Mutations at the interface of a nanobody with ComFB

The target was the competence protein ComFB from Gammaproteobacteria, possibly a single domain of it: MILDNIHNHFENLVCEEIQRYQAKQGKTFSDHALEDVACLALNHLPARYVRHSVDIAFYLTPKEHADMDQQVSDAVAVAFDLVVLHPHQD

The binder began as this nanobody: QVQLVETGGGLVQAGGSLRLSCATSGFLSDFNRAGWYRQAPGKERELVASISRRGRTVYADSVKGRFTISRDNAKNTISLEMNSLKPDDTAVYYCNIVDRYDAGEDNWGQGTQVTVSS

Structure prediction before any mutation:
């Protein structure tokens, strides 16, 4: 399928940010809670579909990279607050 | 080492209003999240409201529509406007402006007491 070889680059950035954020924590979140965080963050971020992640590195300026990183950091931090305040029942 | 000073607490009757302020020693624009927390006697400290670096706000359901968080980067302050106060809002209120997951350096001030009488 033609969609099998494309991805939203923000998925990678969100995954990396969640790992960084969780590594700083004194408590463990369940896999379902982390999936909720990822969904909340990604649904707030714009779409950035690519075939190859290295294309982002070559096409964007340092300012554009910093802005993407800030958008991701902001979205993930808000998503964790939302999950903490509104936990799902599993 | 960011220092935090909470002010604006006090005794108020139900239905009243208060405005809490948090002065910070660091540049507020350097932090991802700022938030107000509260702790009532015998309860755990809970998040009340938070505001992101880009201005997104999150509220606990119990305060949504009554409380408003704001930040003023020029003054390095975070504010919590509290309206329609209820006795259940009685607690010590704390601000925090670091990433809450910076585990080595959770800096909590003394807080400010809010007491809502019926």
């Amino acid at each position: 399928m033609i969609l099998d070889n494309i991805h939203n680059h923000f998925e990678n950035l969100v995954c990396e940010e969640i790992q960084r954020y969780q590594a700083k924590q004194g408590k463990t979140f369940s896999d379902h809670a982390l999936e909720d965080v990822a969904c909340l963050a990604l649904n707030h971020l714009p779409a950035r579909y690519v075939r190859h992640s290295v294309d982002i590195a070559f096409y964007l300026t340092p300012k554009e990279h910093a802005d993407m990183d800030q958008q991701v950091s902001d979205a993930v931090a808000v998503a964790f607050d939302l999950v903490v305040l509104h936990p799902h029942q599993d | 080492q960011v220092q935090l000073v909470e002010t604006g607490g006090g005794l108020v009757q139900a239905g009243g209003s208060l405005r809490l302020s948090c002065a910070t020693s660091g540049f507020l624009s350097d932090f991802n999240r700022a938030g107000w927390y509260r702790q009532a006697p015998g309860k755990e400290r809970e998040l009340v409201a938070s505001i992101s670096r880009r201005g997104r706000t999150v509220y606990a359901d119990s305060v949504k529509g009554r409380f408003t968080i704001s930040r003023d980067n020029a003054k390095n302050t975070i504010s919590l406007e509290m309206n329609s106060l209820k006795p259940d809002d009685t607690a010590v209120y704390y601000c925090n402006i670091v990433d809450r997951y910076d585990a080595g350096e959770d800096n909590w001030g003394q807080g400010t007491q809010v007491t809502v009488s019926s």

The site was largely helical, with the target's hydrophobic A77 and V78 lying between its acidic D74 and D81. Nanobody loops CDR1 and CDR2 covered this stretch, framework residue L47 rested on target D81 and L85, and CDR3 reached target K24. Numbering is sequential along each chain and follows no antibody scheme. All structures and binding effects here were computed, not measured.

1. The starting design, the first baseline, received S50A and R100E. S50 in CDR2 had hydrogen-bonded to target D81, while R100 in CDR3 had no lasting contact. The pair was predicted to impair binding and was dropped. No reliable pose emerged, and either the missing hydroxyl or the reversed charge could have been responsible.

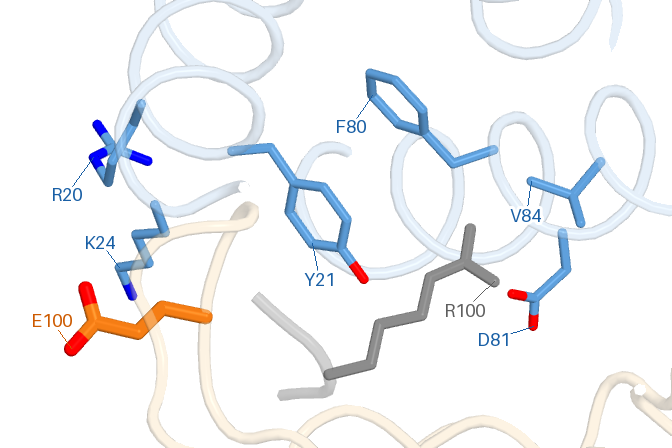
R100E overlaid on the baseline pose, with the old side chain gray, the new one orange and target residues, including R20, Y21 and K24, blue. The close-ups each come from a single predicted structure, whose polar contacts are dashed; the text counts only contacts that most of the models share.

2. R33T replaced a CDR1 arginine that lay against target A77 and V78 and formed a salt bridge with D81. By the model, this variant was less likely to bind. Its placement became uncertain, probably because threonine has neither the reach nor the charge to pair with that aspartate.

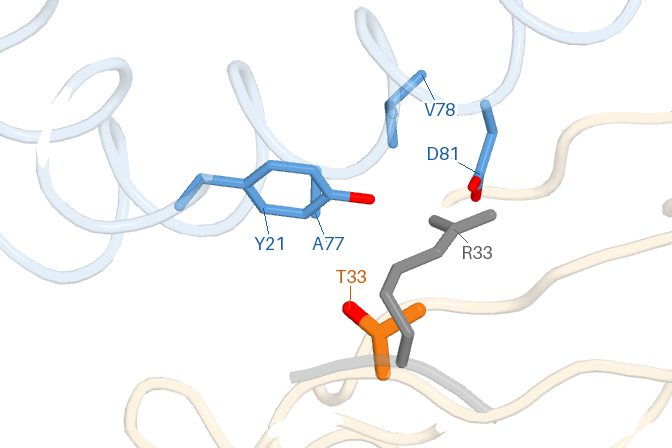
R33T beside target Y21, A77, V78 and D81.

3. R56S shortened a CDR2 residue that hydrogen-bonded to target H44 and leaned on H44 and V78. The mutation was predicted to impair binding. No dependable complex was found, and serine may have been too small and polar to cover the valine.

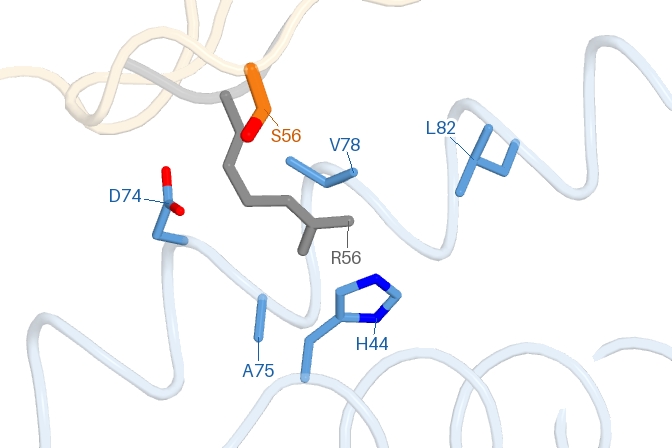
R56S near target H44, V78 and L82.

4. S52R and Y101F were made together. S52 in CDR2 had hydrogen-bonded to target D74, and Y101 in CDR3 had rested on target K24. The model rated binding less likely. It settled on no clear pose, so crowding by the larger arginine was only a conjecture.

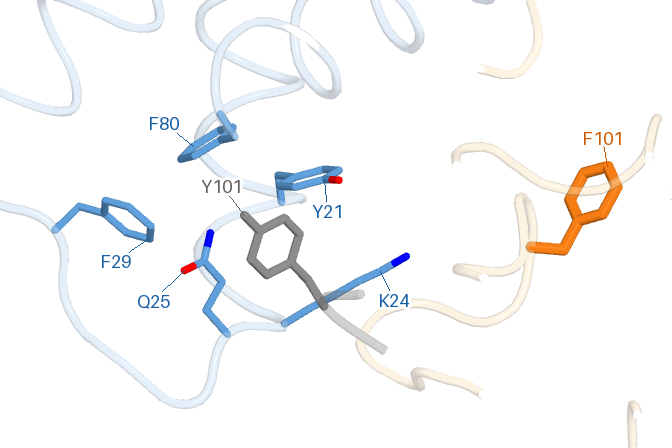
Y101F overlaid on the baseline pose, near target Y21, K24 and Q25.

5. Y101F was next paired with A103I, also in CDR3. Y101 had lain against target K24, which A103 only grazed. Predicted binding was essentially unchanged, and the baseline stayed. F101 brushed the lysine and I103 found no stable partner. The tyrosine hydroxyl seemed dispensable, making S52R the likelier liability in trial 4.

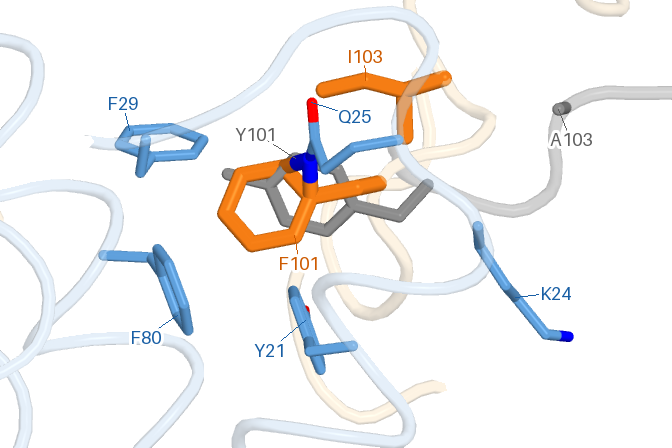
Y101F and A103I near target Y21, K24 and Q25.

6. S50N and S52N replaced the serines that hydrogen-bonded to target D81 and D74, respectively. Together they were predicted to impair binding. The nanobody could not be placed reliably. Asparagine also donates hydrogen bonds, but its larger amide may have fitted poorly at one or both positions.

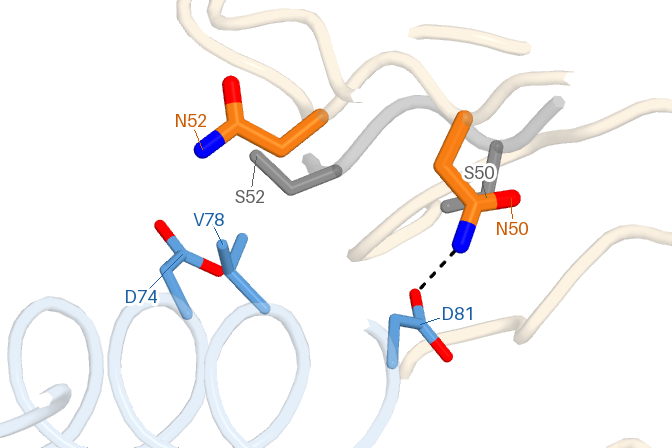
S50N and S52N with target D74, V78 and D81.

7. R56N and R100H changed the arginine lying on target H44 and V78 and the one lacking a steady partner. The variant was less likely to bind, by the model, leaving the starting design as baseline. Its pose was unresolved. As in trial 3, a short polar residue at 56 may have been unsuitable, although R100H could have contributed.

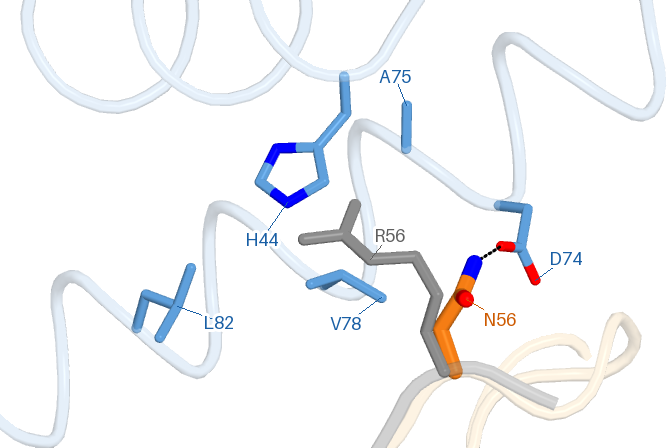
R56N near target H44, V78 and L82.

8. S52T and R56I altered the serine bonded to target D74 and the arginine on target H44 and V78. The pair was predicted to improve binding and became the baseline. T52 sat against target D74 and I56 against V78, which binder V58 now also touched. Binder R54 exchanged its backbone hydrogen bond to target D74 for a salt bridge. Closer nonpolar packing plausibly helped, though neither mutation was tested alone.

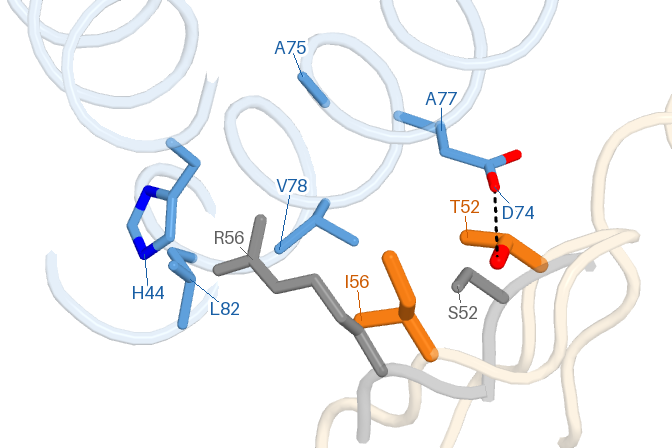
S52T and R56I with target H44, D74, A77 and V78.

9. R54Y removed that CDR2 salt bridge, from a residue that also lay along target Q70 and D74. The binding prediction hardly moved, and the mutation was not kept. Y54 retained the packing and bonded to target D74 through its backbone, while other contacts came and went. A positive charge here appeared unnecessary.

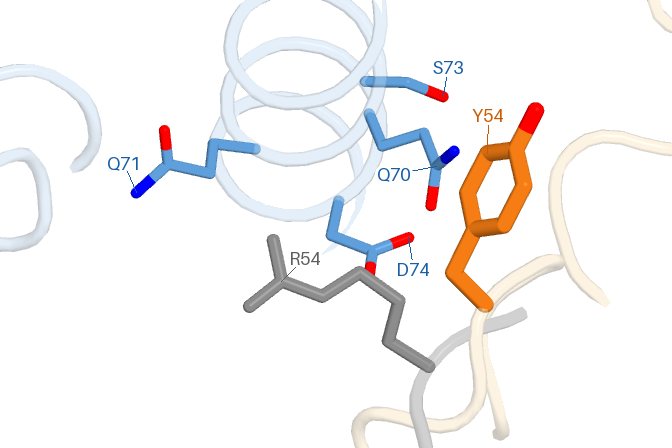
R54Y beside target Q70, Q71, S73 and D74.

10. R53P changed a CDR2 residue that only skimmed target Q70 and D74. By the model, binding became more likely, and the mutation joined the baseline. Proline touched the target just as lightly, but binder N32 gained a hydrogen bond to target E17 and contact with Y21. Binder R54 traded its salt bridge for the earlier backbone bond. Proline restricts the backbone, so it may have acted by shaping the loop.

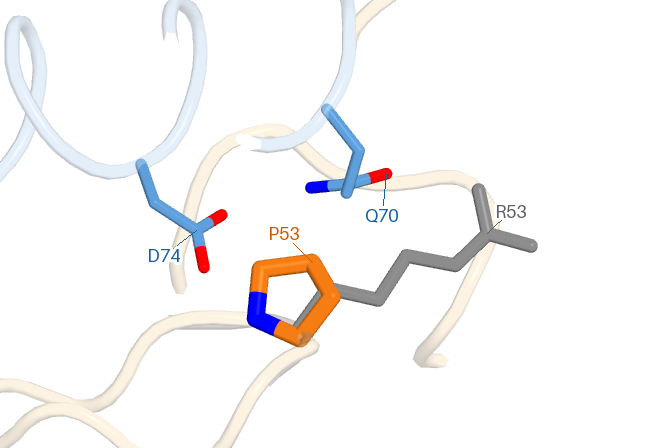
R53P near target Q70 and D74.

11. R54F was combined with G104I. R54 had contacted target Q70 and D74, and G104 in CDR3 had grazed target K24. The pair was predicted to impair binding severely. F54 kept the old contacts and added target Q71, I104 held none, and binder N32 lost its bond to target E17. These changes hardly explained so large a decline. Since tyrosine had been tolerated at 54, losing the flexible glycine was the more plausible cause.

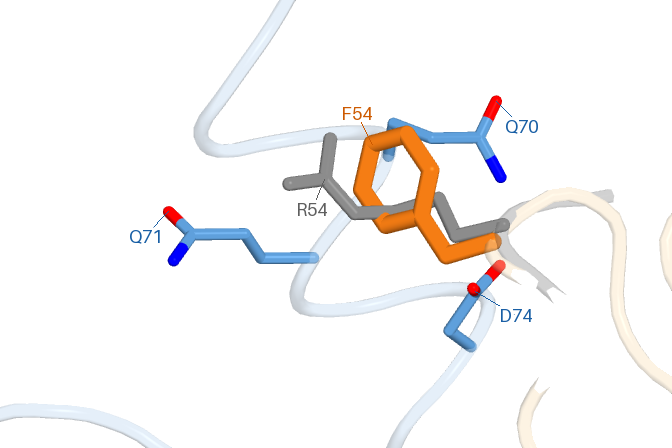
R54F beside target Q70, Q71 and D74.

12. V98I enlarged a CDR3 residue resting on target Y21 and K24. The variant was about as likely to bind, by the model, and the baseline kept valine. Isoleucine met the same two residues, so its extra carbon apparently added little. Binder R54 regained contact with target Q71 and the D74 salt bridge, without evident benefit.

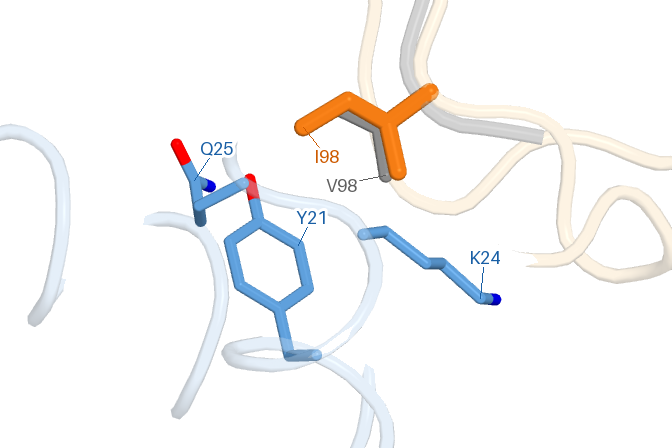
V98I with target Y21, K24 and Q25.

13. V98I was repeated with N32T. V98 lay on target Y21 and K24, while N32 in CDR1 touched target Y21 and hydrogen-bonded to E17, K24 and S73. The combination was predicted to improve binding, and both mutations were carried forward. T32 had no persistent contact, but binder D30 now met target Q70, binder F31 met target D69 and S73, and I98 extended to target Q25. Binder R100 lost a backbone bond to target K24. Given trial 12, N32T seemed decisive, alone or with I98, perhaps by letting its CDR1 neighbors settle onto the helix.

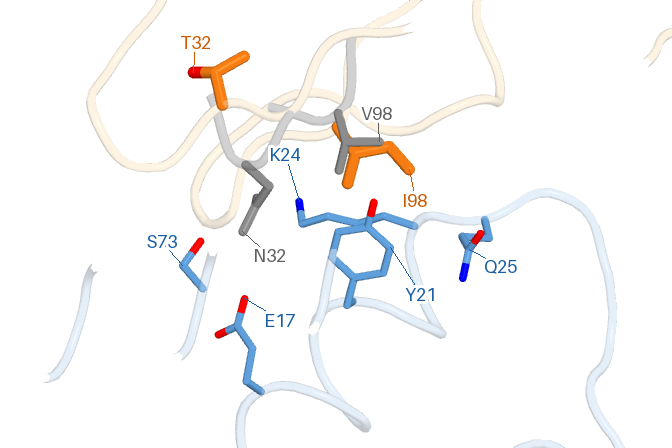
N32T and V98I with target E17, Y21, K24, Q25 and S73.

14. I98F put a ring in place of the isoleucine touching target Y21, K24 and Q25. The model judged this variant less likely to bind. F98 kept the first two contacts but lost the third, suggesting that a flat, bulky side chain fitted less well.

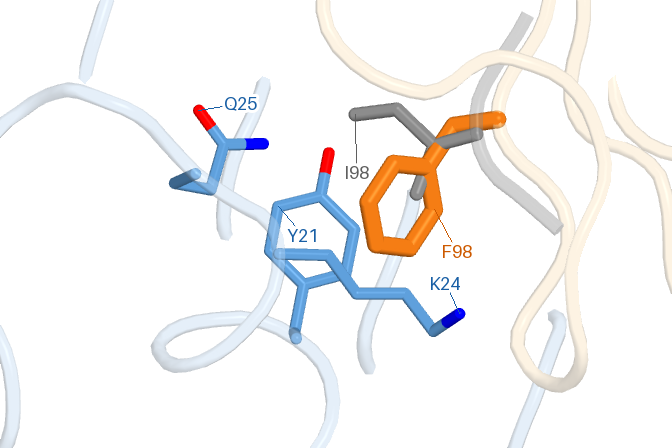
I98F beside target Y21, K24 and Q25.

15. Y59F and I98L changed a CDR2 tyrosine that grazed target L85 and the isoleucine on target Y21, K24 and Q25. A large impairment of binding was predicted. F59 remained peripheral, L98 lost target Q25, and the contacts that binder D30 and F31 had gained disappeared. New contacts from binder T32 and R100 to target Y21 and R20, respectively, did not compensate. Leucine's different branching may have shifted the nanobody, though Y59F could not be excluded.

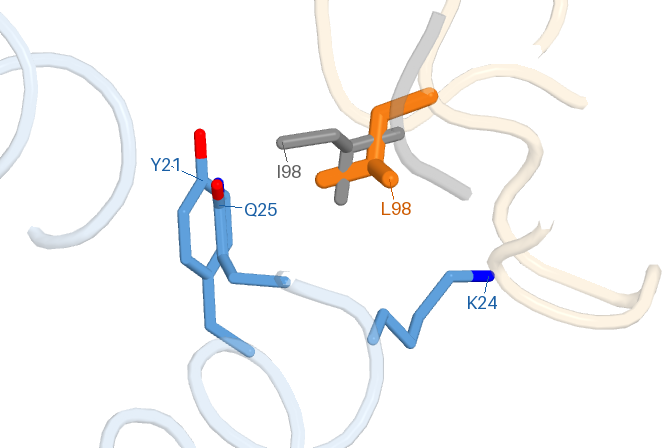
I98L beside target Y21, K24 and Q25.

16. T52R replaced the threonine that lay against target D74 and hydrogen-bonded to it. Binding became far less likely, by the model. No trustworthy pose remained. Despite its complementary charge, arginine was probably too large, a reading consistent with trials 4 and 6.

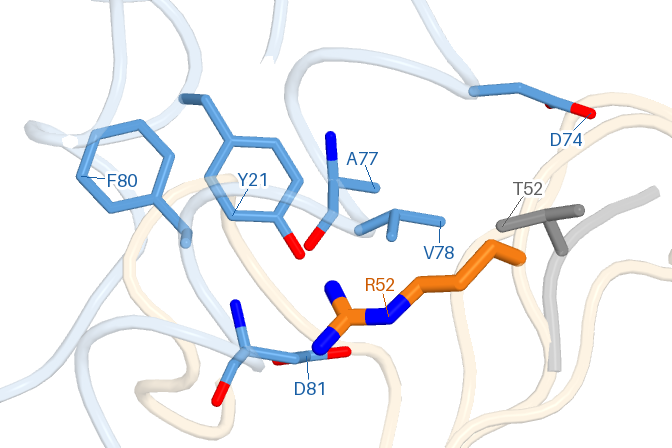
T52R overlaid on the baseline pose, near target D74, A77, V78 and D81.

17. R33G was combined with G104N. R33 had held target Y21 by a hydrogen bond, A77 by packing and D81 by a salt bridge, whereas G104 only brushed target K24. The pair was predicted to impair binding greatly and was discarded. The model could not place the variant with confidence. Loss of the arginine was a likely cause, given trial 2, but G104N may have added to it.

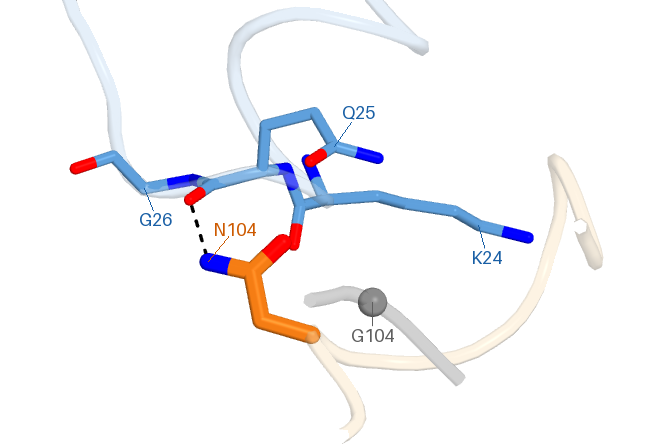
G104N near target K24, Q25 and G26.

The best design came from trial 13 and carried N32T, S52T, R53P, R56I and V98I. By the model, it was far more likely to bind than the starting nanobody, and its interface was predicted with confidence.

Its sequence was: QVQLVETGGGLVQAGGSLRLSCATSGFLSDFTRAGWYRQAPGKERELVASITPRGITVYADSVKGRFTISRDNAKNTISLEMNSLKPDDTAVYYCNIIDRYDAGEDNWGQGTQVTVSS

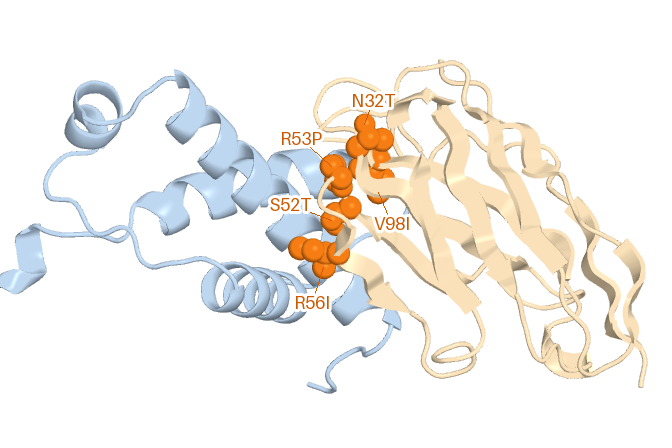
The final complex, with the target pale blue, the binder pale orange and the mutated side chains as orange spheres.

Against this target, the predictions favored a binder that met the two aspartates with polar groups and covered the surface between them with nonpolar ones. That meant arginine at 33 and serine at 50 for target D81, a small hydroxyl residue at 52 for target D74, and isoleucine at 56 beside valine at 58 over target V78. They also favored isoleucine at 98 against target Y21, K24 and Q25. Proline at 53 and threonine at 32 seemed to help indirectly, while position 54 accepted arginine or tyrosine. In the final model, binder F31 lay on target D69, Q70 and S73, binder R100 formed salt bridges with target E17 and D69, and the CDR3 backbone hydrogen-bonded to target K24.

The predictions disfavored removing binder R33, or placing a bulky residue at 52, a short polar one at 56 or phenylalanine at 98. Leucine at 98 and replacements of binder S50, R100 or G104 also fared poorly, but were seen only alongside other mutations.